Client: What surface does the binder cover on this SRPBCC domain-containing protein?
Target: MKELFKTDNHLEPILIVDYEINANCNSVYHAWTELEVFKKWFCPTGFSIVQAEMDLKVGGYFRIHMKSPEGEIYPTKGEYILLDKPNRLVYRDSWDDNRENNEPIITEIIFESLGNKTLMKVYSSFATEKQKENVLSLGITDGWKMFFENLNRVFKEQV
Starting binder: MTLEEHLAEWRKLPEDEAVEEIRRYLRENGRPDNEATVERHLRALEVPGAPMISIFIYVALQKP

Folding the sequences together gives this model.
């Protein structure tokens, strides 16, 4: 876990976003790893999903191609690095088209049990402190919170 | 041209030229080109090019 985002010394800036989900860890992990549930929440408000696939294994990918209200396509994929149900999920965020890799972001989610609720701890790494500062000032935390509000809504709509 | 394509082009420019292109983009899209909004677009030039970051930046930059 911590070796994935840290080496011996202060080598890589890390952003942590904590969010409480009104469901137990198994349910929350399932919402990340079952395509038909994942599709309900893993998209910004106002966007639509135009292609979705999931191959749930280490070295497999999820693919979520999102379309903005203006029609712009964001062909995203996540390569699964670690699947440790229900405690931990790690994937590499990359483009699912012919564009060259830019700086890939590794995302780690820790699912910490609060009984019938879950504290999700979401870790993202950056190449420099300046990049981290810039994405923070532009609202990456609010972006994640928007997704996680959608996730909570999935559980609120269930009886 | 998408915002991501604009950002890629602006990233190649000297800052003073990028500011002028950002202001043009904002005006062409009916948005205020005040100093704070221009600064937010400049900060977006120094972020990772990963898709989830691009999506979060798109959402952030489309809102006041």
């Amino acid at each position: 876990m911590k070796e994935l985002f840290k080496t011996d010394n202060h080598l890589e800036p890390i952003l942590i976003v904590d969010y409480e989900i009104n469901a137990n860890c198994n349910s929350v992990y399932h919402a990340w790893t079952e395509l038909e549930v994942f599709k309900k929440w893993f998209c910004p408000t106002g966007f639509s999903i135009v292609q979705a696939e999931m191959d749930l294994k280490v070295g497999g990918y999820f693919r979520i191609h999102m379309k903005s209200p203006e029609g712009e396509i964001y062909p995203t994929k996540g390569e699964y690095i670690l699947l440790d149900k229900p405690n931990r999920l790690v994937y590499r965020d990359s483009w699912d088209d012919n564009r060259e890799n830019n700086e890939p972001i590794i995302t780690e989610i820790i699912f910490e049990s609060l009984g019938n609720k879950t504290l999700m701890k979401v870790y993202s790494s950056f190449a420099t402190e300046k990049q981290k500062e810039n994405v923070l000032s532009l609202g990456i935390t609010d972006g994640w919170k928007m997704f996680f509000e959608n996730l909570n809504r999935v559980f609120k709509e269930q009886v | 041209m998408t915002l991501e394509e604009h950002l890629a082009e602006w990233r190649k420019l000297p800052e003073d030229e990028a500011v002028e292109e950002i202001r043009r983009y904002l005006r062409e899209n009916g948005r205020p080109d005040n100093e704070a909004t221009v600064e937010r677009h400049l900060r977006a030039l120094e972020v990772p090019g990963a898709p989830m970051i691009s999506i979060f930046i798109y959402v952030a930059l489309q809102k006041p």

Consultant: A largely hydrophobic patch of target strands, helices and loops, met mainly by the binder's fourth helix and the loop before it. All structures and outcomes here are computed, not measured. Mutated positions are the binder's, and their partners are the target's.

Client: Binder M52, in that helix, rests against F42, D93 and F147, with a backbone hydrogen bond to D93. Briefly, how does M52R change binding?

Consultant: It sharply erodes predicted binding, and no reliable pose emerges. This partly aromatic site seems to suit methionine's flexible, uncharged chain.

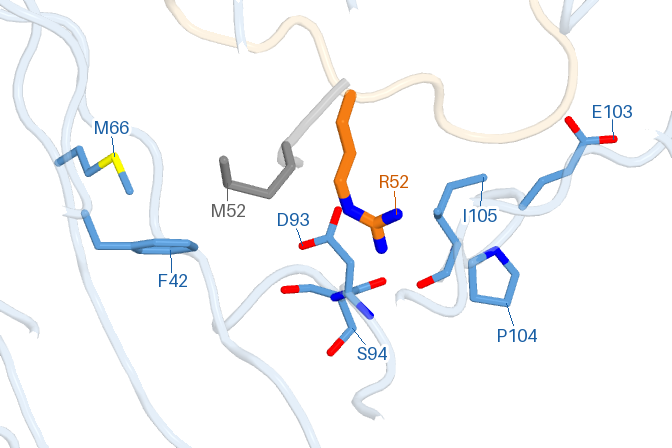
M52R (old side chain gray, new orange) is laid onto the earlier pose near target F42 and D93 (blue). In every panel, a dashed line is a polar contact in that particular model; some don't hold up in repeat predictions, and the text doesn't count them.

Client: Neighboring P51 sits against T76, D93, S94 and W95. How does P51D change affinity?

Consultant: It probably lowers it, leaving the placement uncertain. Proline's ring may both fit this spot and stabilize the helix's start.

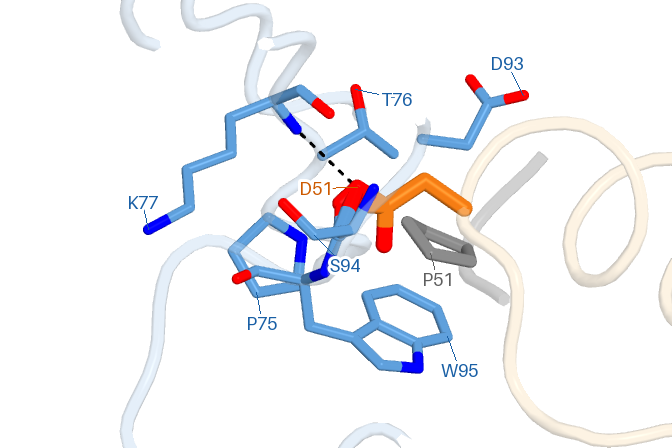
P51D is shown with target T76, D93 and W95.

Client: A44, in the third helix, just brushes L138. True or false: A44V changes binding very little.

Consultant: False; predicted binding deteriorates, with no dependable pose. So faint a contact doesn't explain it, though branched valine suits helices less than alanine.

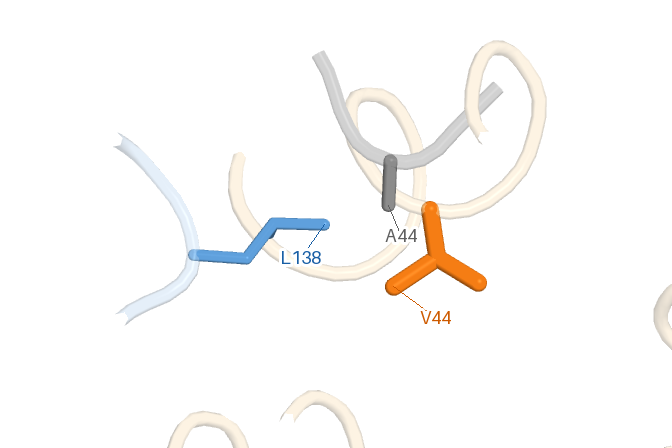
A44V is shown with target L138.

Client: I55, in the fourth helix, nestles against P44, M66 and Y74. What does I55T do?

Consultant: It weakens predicted binding, and the geometry is unresolved. Smaller, polar threonine presumably fits these hydrophobic partners less well.

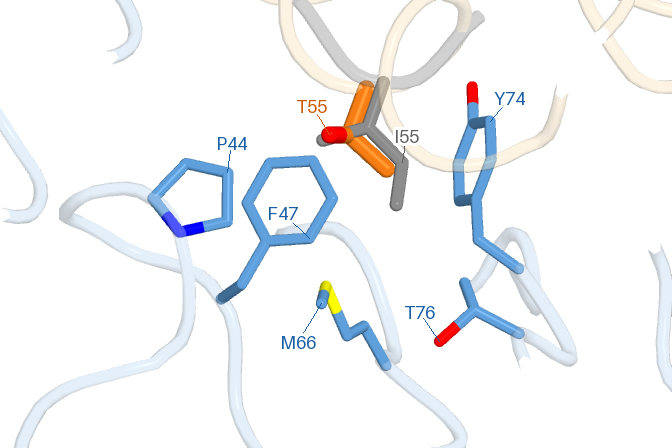
I55T is shown with target P44, M66 and Y74.

Client: F56 lies against I140, G143, W144 and F147. How does F56P affect affinity?

Consultant: It probably lowers it greatly, with no trustworthy pose. Proline removes the aromatic ring and likely disrupts the helix.

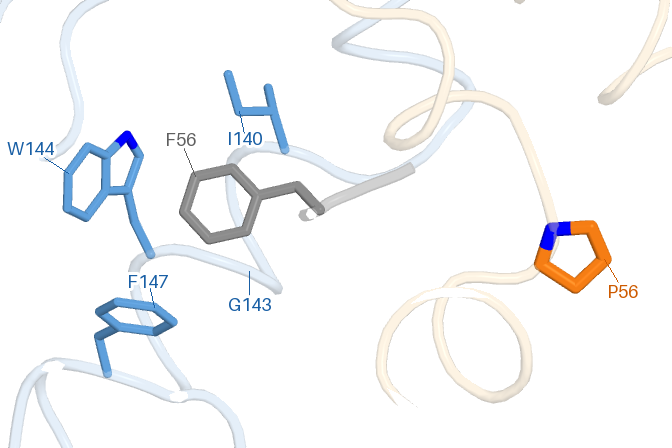
F56P is laid onto the earlier pose near target I140, G143, W144 and F147.

Client: Back to P51, beside D93 and W95. True or false: P51K makes little difference.

Consultant: False; modelled binding declines and the placement is unclear. Both charges fare poorly, suggesting proline's shape is what counts.

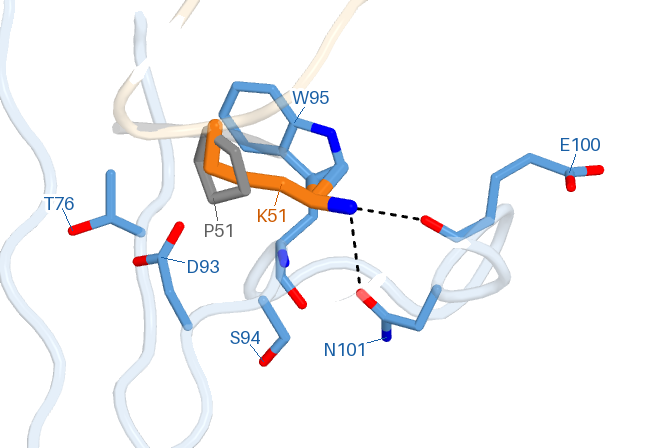
P51K is shown with target T76, D93 and W95.

Client: L3, in the first helix, grazes E72. Describe the effect of L3Q.

Consultant: It leaves predicted binding about as is, so the baseline stays. Q3 gains a backbone hydrogen bond to E72 and a few other contacts shift, but this position appears peripheral.

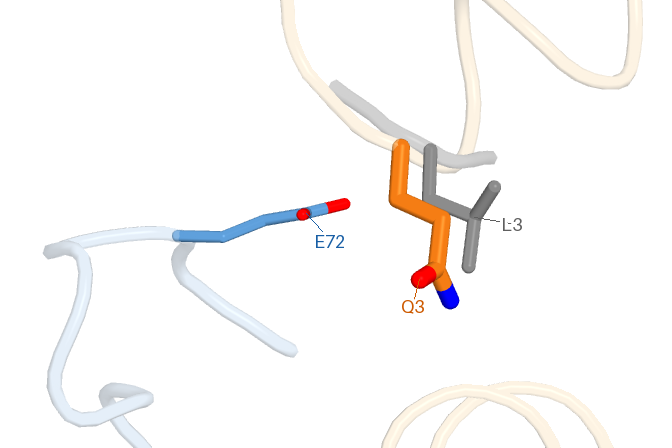
L3Q is shown with target E72.

Client: Loop residue E46 has a backbone hydrogen bond to N134, and M52 meets F42, D93 and F147. How does E46M with M52K change affinity?

Consultant: It probably lowers it steeply, without a credible pose. Lysine may share arginine's difficulty in methionine's site, but neither mutation is isolated.

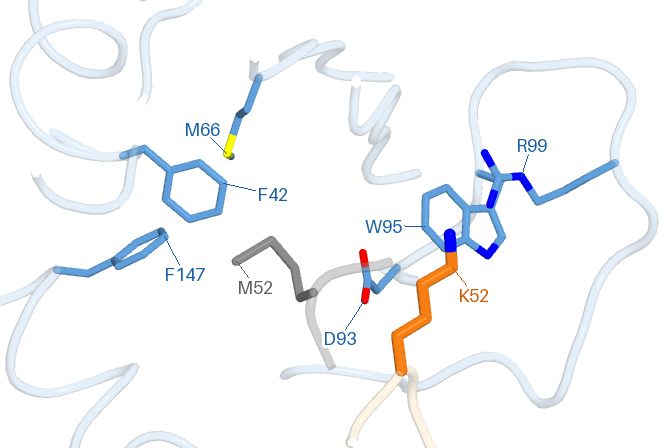
M52K is laid onto the earlier pose near target F42, D93 and F147.

Client: Loop residue P48 touches I105, F126 and Q131, while P51 lies against W95. True or false: P48I with P51A changes little.

Consultant: False; predicted binding deteriorates badly, and the arrangement is uncertain. Losing both prolines may loosen the turn into the helix.

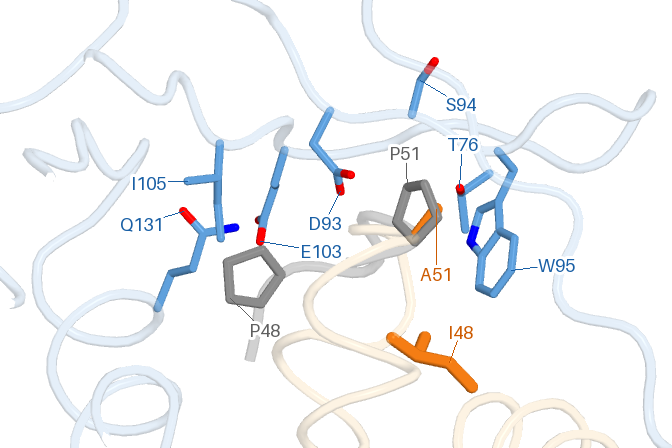
P48I and P51A are shown with target W95, I105 and Q131.

Client: What does A44F, near L138, do together with P48D, beside I105 and F126?

Consultant: It severely erodes predicted binding, yielding no reliable model. Phenylalanine may crowd alanine's space, or aspartate may poorly replace proline's ring; their shares are unknown.

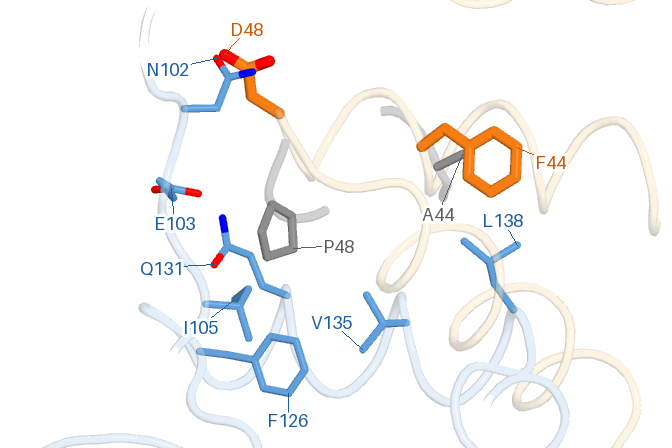
A44F and P48D are laid onto the earlier pose near target I105, F126 and L138.

Client: How does I55F, at the contact with P44, M66 and Y74, change affinity?

Consultant: It probably reduces it, with the pose in doubt. Larger and smaller replacements both lose, so isoleucine's shape seems to matter.

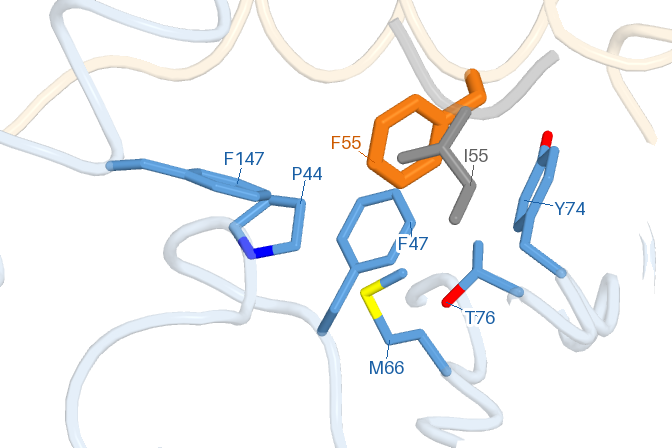
I55F is shown with target P44, M66 and Y74.

Client: E46 bonds to N134 through its backbone, and S54, in the fourth helix, touches W95. True or false: E46I with S54A changes little.

Consultant: False; predicted binding improves greatly, and this candidate becomes the baseline. I46 keeps the bond and touches K130, A54 meets both Y74 and W95, and binder R43 gains hydrogen bonds to N134. Alanine favors helices and plausibly suits those rings better than serine, but neither mutation can take sole credit.

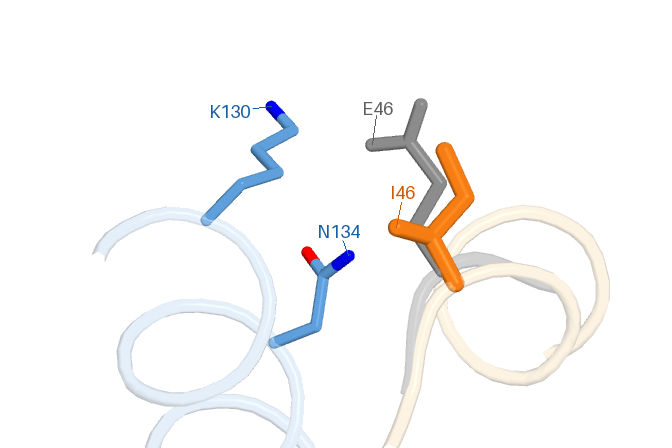
E46I is shown with target K130 and N134.

Client: A60, further along that helix, hardly reaches L138. What does A60E do?

Consultant: It boosts predicted binding and joins the baseline. E60 now rests against L138, although binder M52 loses a contact with W144. Glutamate's longer chain may cover the leucine while its charge stays in water.

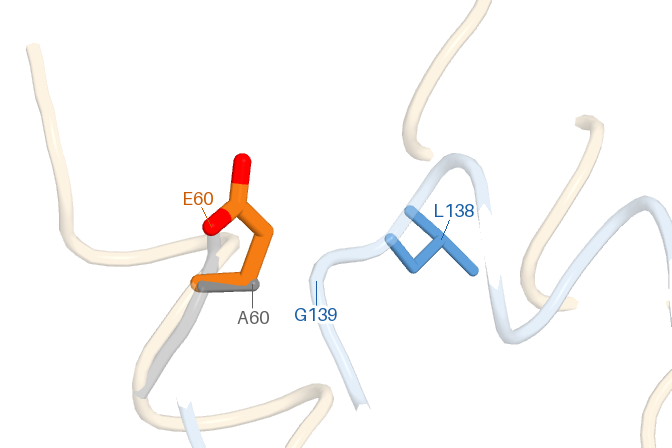
A60E is shown with target L138 and G139.

Client: With A44 skimming L138 and M52 against F42, D93 and F147, how does A44T with M52L change affinity?

Consultant: It probably lowers it substantially. T44 only grazes R99, while L52 touches F42, W144 and F147 but loses D93, backbone bond included. Hydrophobicity alone may not replace methionine's reach, though threonine could also be responsible.

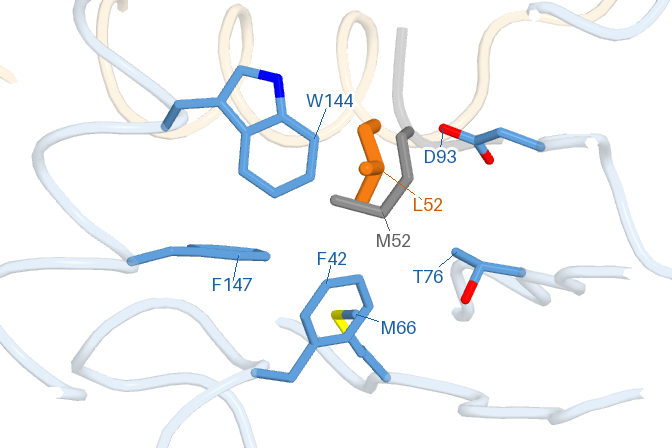
M52L is shown with target F42, D93, W144 and F147.

Client: I46 touches K130 and bonds to N134, and its loop neighbor V47 meets V135. True or false: I46E with V47L changes little.

Consultant: False; predicted binding falls sharply. E46 forms a salt bridge with K130, and L47 reaches N134, V135 and L138, but the backbone bonds from binder positions 43 and 46 to N134 disappear. The loop may shift, through either mutation.

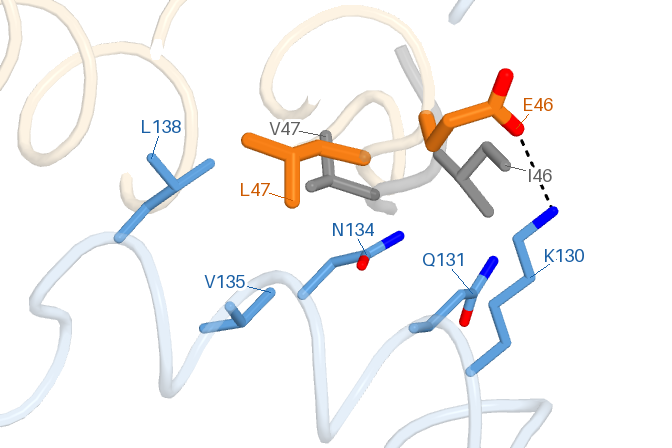
I46E and V47L are shown with target K130, N134, V135 and L138.

Client: R40, in the third helix, leans on L138, and P48 on I105, F126 and Q131. What does R40Y with P48V do?

Consultant: It strongly erodes predicted binding, leaving no convincing pose. Every candidate replacing P48 loses heavily, hinting that its rigidity matters, though each carries a second mutation.

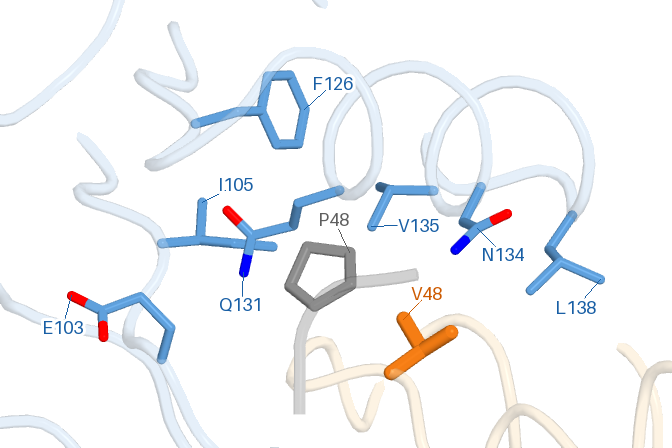
P48V is shown with target I105, F126 and Q131.

Client: Which design is best overall?

Consultant: The one carrying E46I, S54A and A60E, predicted to bind far better than the start: MTLEEHLAEWRKLPEDEAVEEIRRYLRENGRPDNEATVERHLRALIVPGAPMIAIFIYVELQKP

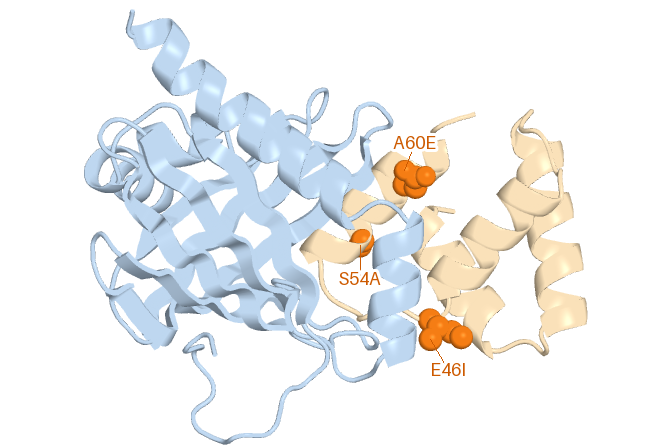
The final complex shows the target in pale blue and the binder in pale orange, with changed side chains as orange spheres.

Client: What does this target want from a binder?

Consultant: The predictions favor a closely fitted, hydrophobic fourth helix: proline at 51 against W95, methionine at 52 by F42 and D93, isoleucine at 55 against M66 and Y74, and phenylalanine at 56 against W144 and F147. They favor isoleucine at 46 paired with alanine at 54, and glutamate at 60 beside L138. Less certainly, they support keeping P48, V47 and the backbone bonds to N134. They disfavor charge at 51 or 52, resizing 55, proline at 56 and enlarging 44.